# Mutating a minibinder against a bacterial cytotoxin

Target, a bacterial cytotoxin: MVLNKYKLNLPHAVRNLIQKLHPDIKRKIRAALEMILENPTIGKALKEELEGLWSFRVGKFRIIYRVSGNKTLDIIAIGPRMNIYRETFYLVKKEN

Starting binder, 85 residues: MEKEILEKGKKIAEAYEKSGELDNEEGYKVLKELLKELGYPEFTEEETRHILQKFLIEYIVSDDVEAAAKYLEEVIEEVAKAKAQ

Backbone model:
């Protein structure tokens, strides 16, 4: 039996974005979140200014996440590939 | 789907809406009570929090507490089956 090893942290802004997506994309996002929670290393590790973050592909969308201490998986952003890395950069700067 | 599962699912969803956290103590306590009523008092805290998280992810994504409650029933059964092995 595989229990979730990580506690999901899902900001309200990310929840709101998910709820506006087409049902087909919502289902894919749900499946992706479960896969990431089971094994966070299935995404791609980001580099340079975004080092420490990961990206997982869902069609045209990306899920950006970070593995934190105490087995927490923080969803940083979900959005179209075209905008997501710039958006993520600004979000990370605001946290600091 | 059992009406108790839906009733408790609604309470768990409400607890999440109030706290903003998937792993919240009120939701955990409501789910623990549900598991006891369904005949699973032996589920561990780790198993219970696992079920809580899977339910709330479905609730958040679907925005449909009834669909999430149906999924909750499925996850409870999945854990129960795995424990019986």
């Amino acid at each position: 039996m595989v229990l979730n090893k990580y506690k999901l942290n899902l900001p309200h802004a990310v929840r709101n974005l998910i709820q506006k997506l087409h049902p087909d994309i919502k289902r894919k996002i749900r499946a992706a979140l479960e896969m990431i929670l089971e094994n966070p290393t299935i995404g791609k590790a980001l580099k340079e200014e975004l080092e420490g973050l990961w990206s997982f592909r869902v069609g045209k969308f990306r899920i950006i996440y970070r593995v934190s201490g105490n087995k927490t998986l923080d969803i940083i952003a979900i959005g179209p590939r075209m905008n997501i890395y710039r958006e993520t950069f600004y979000l990370v700067k605001k946290e600091n | 789907m059992e009406k108790e599962i839906l009733e408790k699912g609604k309470k768990i969803a409400e607890a999440y809406e109030k706290s903003g956290e998937l792993d919240n103590e009120e939701g955990y306590k409501v789910l623990k009570e549900l598991l006891k009523e369904l005949g699973y008092p032996e589920f561990t805290e780790e198993e219970t929090r696992h079920i809580l998280q899977k339910f709330l992810i479905e609730y958040i994504v679907s925005d449909d507490v009834e669909a999430a409650a149906k999924y909750l029933e499925e996850v409870i059964e999945e854990v129960a089956k795995a424990k019986a092995q």

The site took in the target's N-terminal stretch, Met1 to Leu10, and a helical surface that included Arg15, Gln19, Arg30 and Glu34. The binder met it mostly with helix 3. All structures and binding outcomes here are predictions from modeling, with nothing measured.

Each variant was compared with the parent sequence, meaning the best binder up to that point.

## The middle of helix 3

Gln53Thr changed a binder residue that hydrogen-bonded to the backbone of target Tyr6 and Leu8 and lay against Leu8. The calculation was indifferent to it. Threonine lost those bonds and only grazed target Asn4 and Leu37, but new packing by binder Ile57 and Val61 may have compensated. Gln53 stayed.

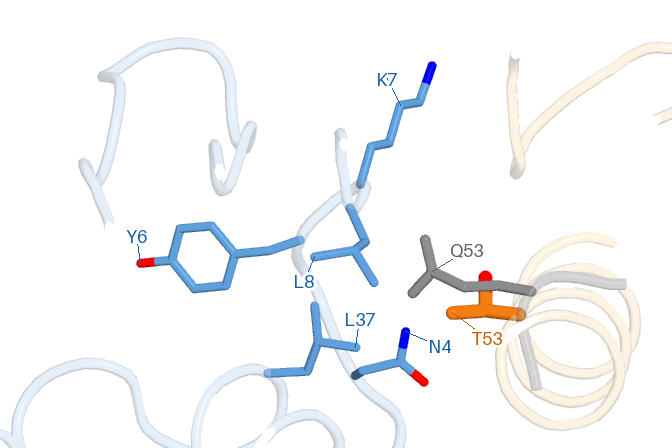
Gln53Thr near target Tyr6, Leu8 and Leu37, with the old side chain gray, the new one orange and target residues blue. In every panel, a dashed line is a polar contact in that particular model; the text counts only contacts that most of the models share.

Gln53Trp+Asp63Gln altered the same glutamine and a loop aspartate that rested on target Gln19. This pair was strongly disfavored, and no reliable complex emerged. Tryptophan may have been too bulky, though the two effects could not be separated.

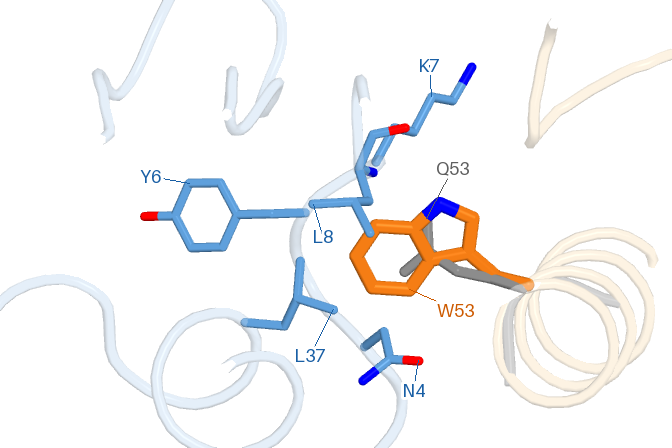
Gln53Trp overlaid on the parent's pose, near target Tyr6, Leu8 and Leu37.

## Around target Arg30 and Glu34

Tyr71Arg replaced a helix 4 tyrosine that packed against target Arg30 and hydrogen-bonded to it. The calculation favored the variant, which became the parent sequence. Arg71 formed a salt bridge with target Glu34, and binder Lys54 gained one with target Glu38. Pairing with this acidic patch apparently outweighed the like charge of nearby Arg30.

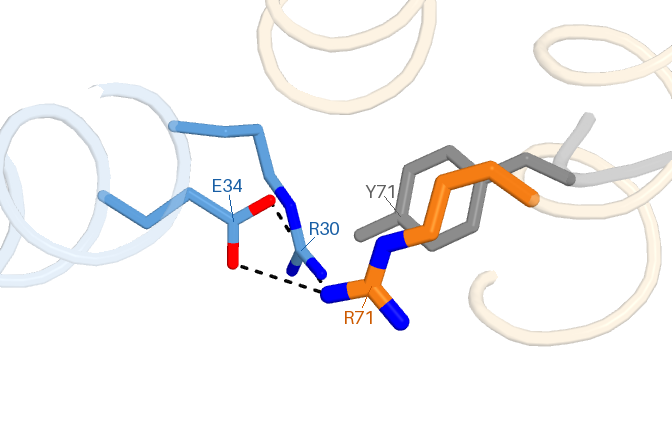
Tyr71Arg beside target Arg30 and Glu34.

Tyr16Lys+Lys54Arg changed a helix 1 tyrosine that brushed target Arg15, along with the lysine bridging target Glu34 and Glu38. The combination was disfavored. Lys16 put positive charge close to Arg15, while Arg54 bridged only Glu34. Either could have been costly.

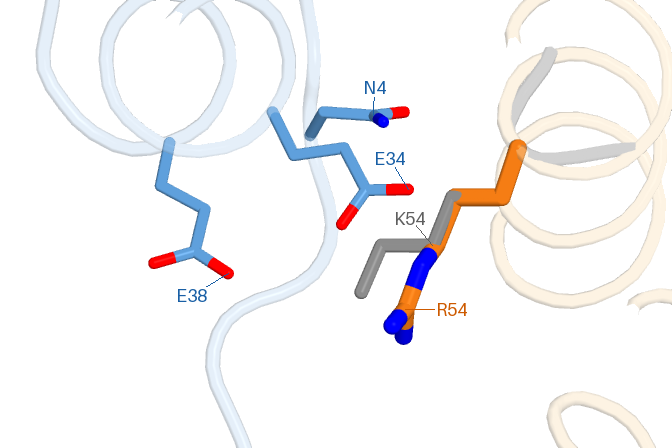
Lys54Arg with target Asn4, Glu34 and Glu38.

## The central contacts and neighboring helices

Gln53Phe returned to the glutamine, which still bonded to the target backbone and now leaned on target Leu37. It was heavily disfavored by the calculation, with no dependable binding pose. Since threonine had been tolerated without the backbone bonds, crowding by the ring seemed the likelier problem.

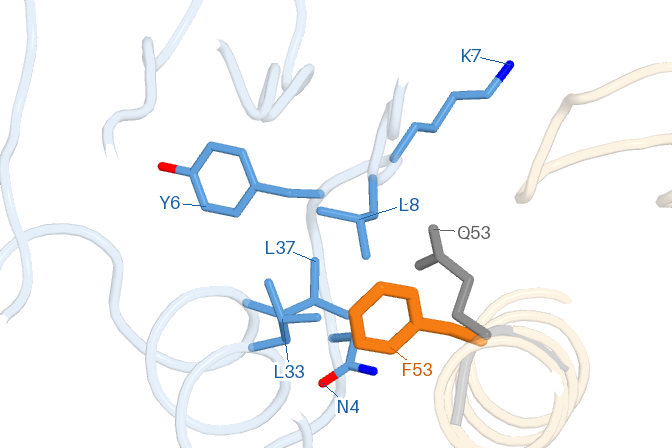
Gln53Phe superimposed on the parent's pose, near target Tyr6, Leu8, Leu33 and Leu37.

In Tyr16Leu+Ile57Asn, the tyrosine skimming target Arg15 changed together with an isoleucine nestled among target Leu8, Arg30, Leu33 and Glu34. The calculation strongly disfavored this variant and could not place it with confidence. A polar amide would plausibly suit that largely greasy spot poorly, but Tyr16Leu may have contributed too.

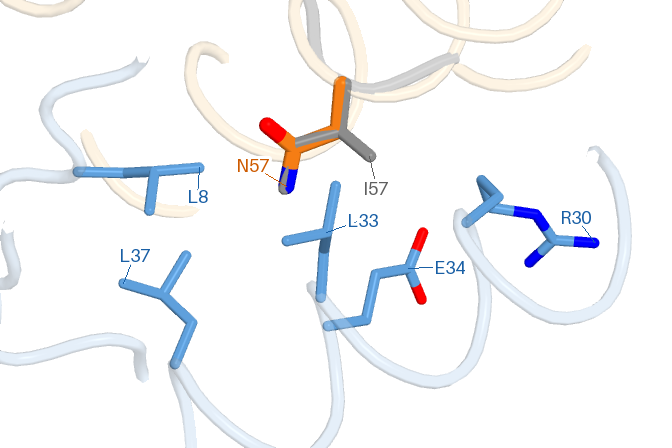
Ile57Asn laid over the parent's pose, among target Leu8, Arg30, Leu33, Glu34 and Leu37.

Asp23Val+Tyr28Leu swapped a loop aspartate lying against target Lys7 and a helix 2 tyrosine with no lasting target contact. The pair was favored, and both mutations entered the parent sequence. Val23 still packed against Lys7, while Leu28 stayed clear of the target. Asp23 had already lost its salt bridge to Lys7, so valine may have suited the lysine's hydrocarbon stem better. The contacts could not show which mutation helped.

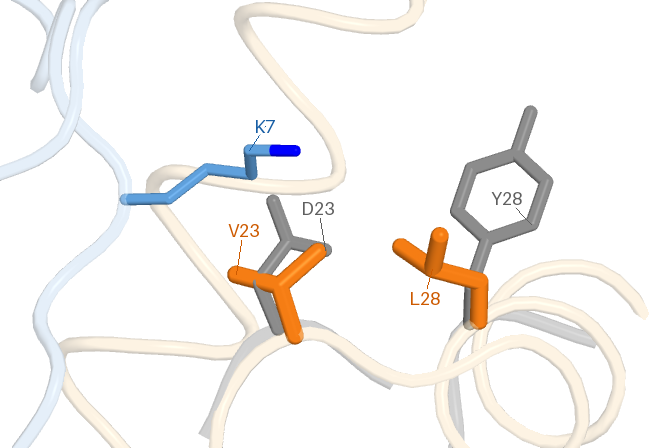
Asp23Val+Tyr28Leu, with target Lys7.

## Around target Arg15 and Gln19

Tyr16Asn altered only the tyrosine, then in light contact with target Leu10 and Arg15. It was disfavored by a wide margin. Asn16 hydrogen-bonded to Arg15, but binder Glu17 lost its salt bridge to that arginine, and binder Val23 and His50 also lost contacts. Every variant lacking Tyr16 had fared worse, suggesting that the ring helped hold this region in position.

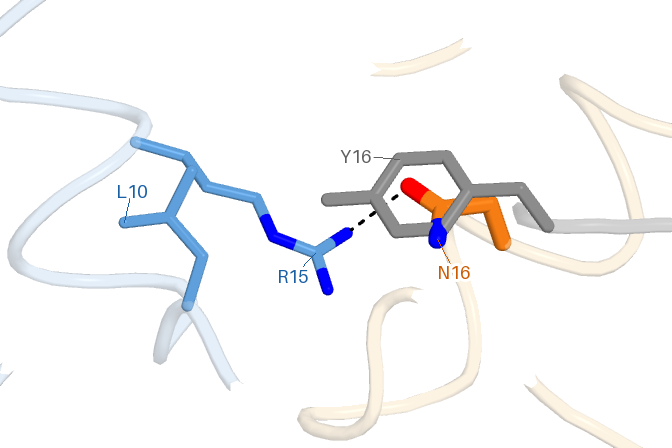
Tyr16Asn near target Leu10 and Arg15.

Ile60Glu replaced an isoleucine that packed against target Arg15 and made a backbone hydrogen bond to target Gln19. The calculation sharply disfavored it, and no convincing pose was found. Despite the neighboring arginine, this position probably needed nonpolar packing more than an opposite charge.

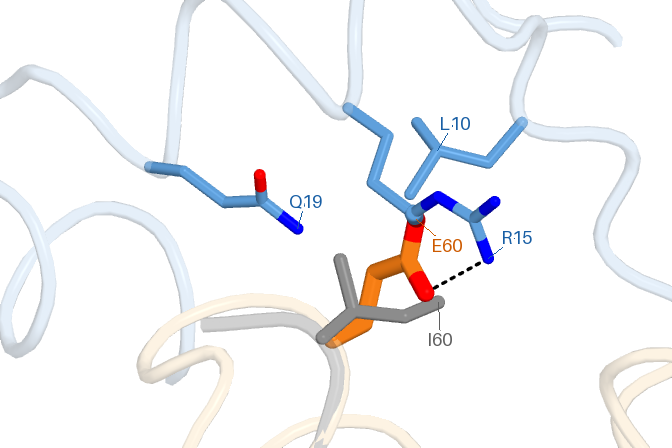
Ile60Glu near target Leu10, Arg15 and Gln19.

Val61Ala shortened a side chain touching target Ile18, Lys26 and Arg30. This was disfavored. Alanine kept the Arg30 contact and made a backbone hydrogen bond to Lys26, but no longer reached Ile18, and binder Ile60 lost its bond to target Gln19. The smaller residue probably left the space underfilled.

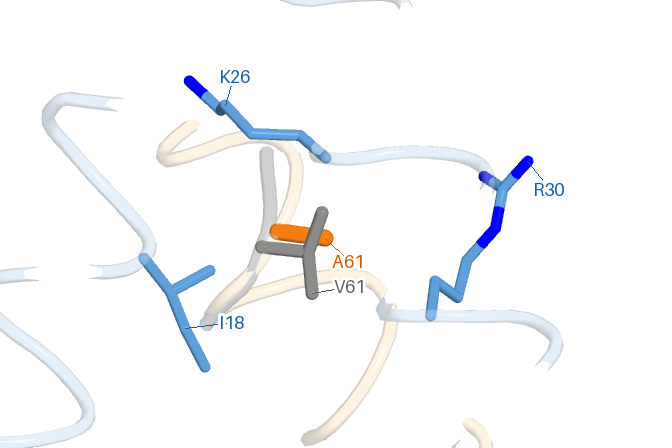
Val61Ala against target Ile18, Lys26 and Arg30.

## The acidic patch and the N-terminal stretch

Next came Lys54Arg alone, at a lysine that by then lay against target Glu34 without a salt bridge. The calculation favored it, and it was carried into the parent sequence. Arg54 both packed against Glu34 and paired with its charge, likely helped by arginine's reach, and binder Gln53 regained contact with target Leu37. This cast suspicion on Tyr16Lys in the earlier pair, although the parent had changed since.

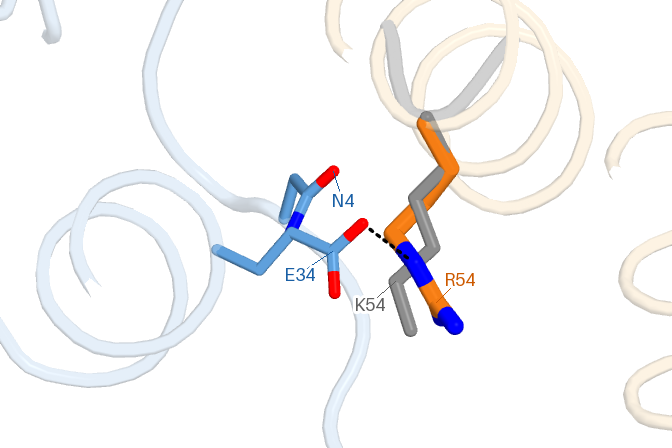
Lys54Arg with target Asn4 and Glu34.

Leu22Pro changed a binder loop residue that sat against target Leu8. The variant was disfavored. Proline still touched Leu8, but binder Gln53 came away from target Leu37. The short, rigid ring may have covered Leu8 less well or reshaped the loop.

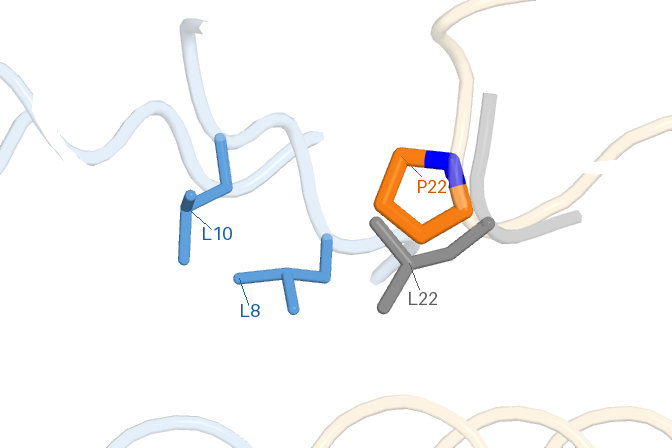
Leu22Pro near target Leu8 and Leu10.

Glu46Phe put an aromatic ring where a glutamate had rested on target Leu3. It was neither favored nor disfavored, and the parent was kept. Phenylalanine merely brushed target Leu3 and Asn4, while binder His50 lost some of its hold on both. The ring seemed to find no pocket at this edge.

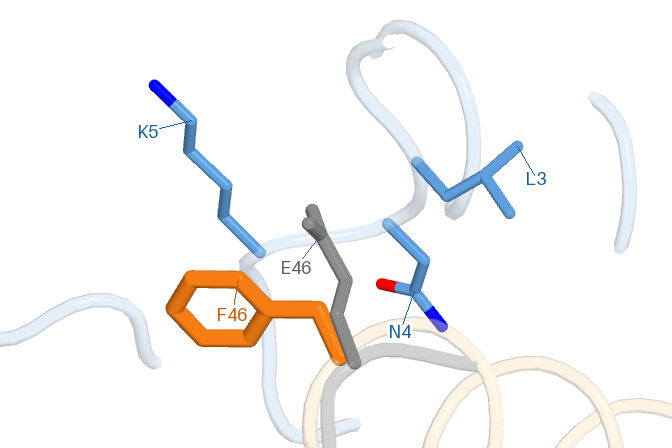
Glu46Phe beside target Leu3, Asn4 and Lys5.

Leu22Ala trimmed the leucine on target Leu8 to a methyl group. The calculation disfavored this severely. Alanine still touched Leu8, and the Gln53 contact with target Leu37 was again lost. Those changes hardly explained so large a drop, but both substitutions suggested that leucine's bulk mattered.

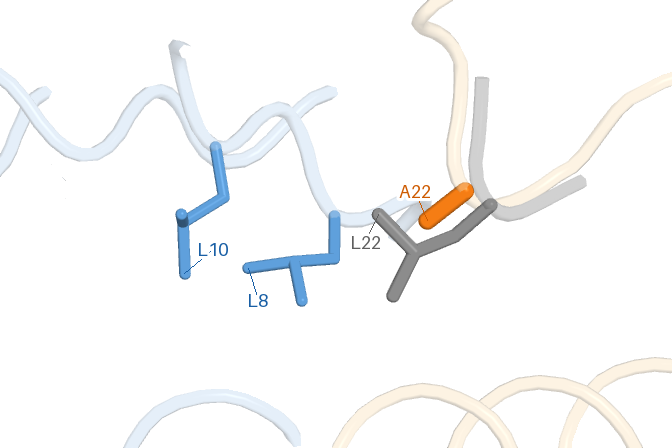
Leu22Ala near target Leu8 and Leu10.

## Helix 4 and the periphery

Arg71Asp reversed the charge of the binder residue that bridged target Glu34 next to target Arg30. It was strongly disfavored. Aspartate made no steady target contact, and binder His50, Gln53 and Ile57 each lost an interaction. It was probably too short to benefit from Arg30 and ill matched to Glu34.

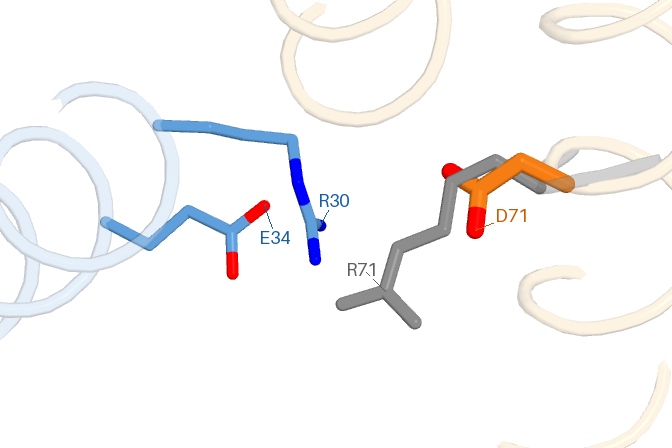
Arg71Asp with target Arg30 and Glu34.

Lys18Arg exchanged a helix 1 residue that had no persistent contact with the target. The calculation showed no real preference, so lysine remained. Arginine did not engage the target either, as might be expected of a conservative swap outside the interface.

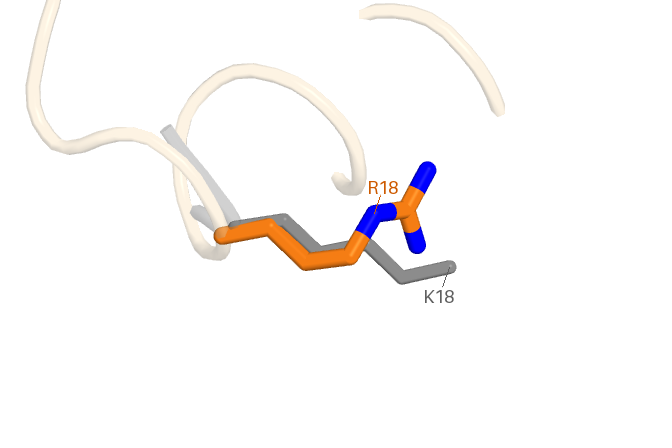
Lys18Arg, with no target residue near enough to draw.

Glu46Asp shortened the binder glutamate lying on target Leu3. This left the prediction about level and was not adopted. Aspartate only skimmed target Leu3 and Lys5, further evidence that position 46 contributed little.

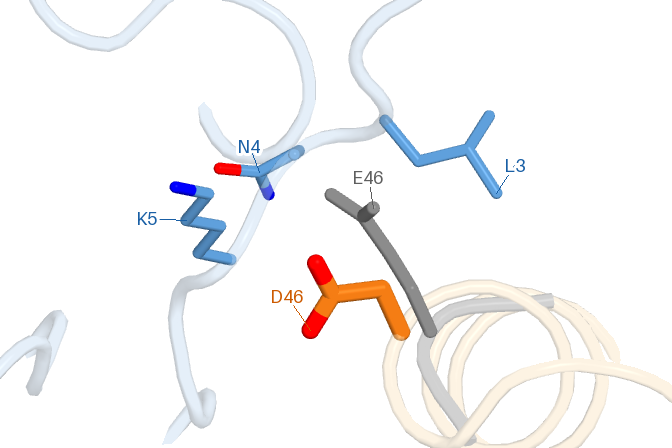
Glu46Asp beside target Leu3, Asn4 and Lys5.

## The whole interface

The best design carried Asp23Val+Tyr28Leu+Lys54Arg+Tyr71Arg. The calculation favored it greatly over the start and modeled its interface with confidence.

Final sequence: MEKEILEKGKKIAEAYEKSGELVNEEGLKVLKELLKELGYPEFTEEETRHILQRFLIEYIVSDDVEAAAKRLEEVIEEVAKAKAQ

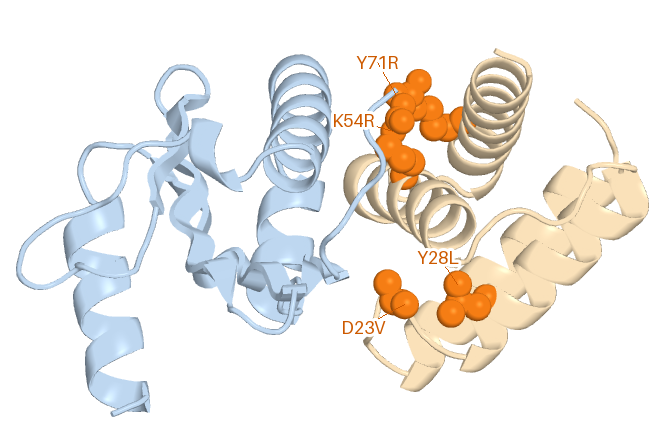
The final complex, with the target pale blue, the binder pale orange and side chains that differ from the start as orange spheres.

The predictions favored nonpolar binder residues of adequate size: Leu22 on target Leu8, Ile60 against target Arg15, Val61 against target Ile18, and probably Ile57 between target Leu8 and Leu33. They also favored arginines at binder positions 54 and 71, both paired with target Glu34. Binder Glu17 and Glu58 bridged target Arg15 and Arg30, and His50 bonded to target Asn4, though none of these was mutated.

Position 53 accepted glutamine or threonine, and position 16 did best as tyrosine despite its slight contact. Val23 and Leu28 were supported only as a pair, while positions 18 and 46 tolerated the changes tried. The predictions argued against aromatic bulk at 53, acids at 60 or 71, proline at 22, shrinking 22 or 61, and replacing Tyr16.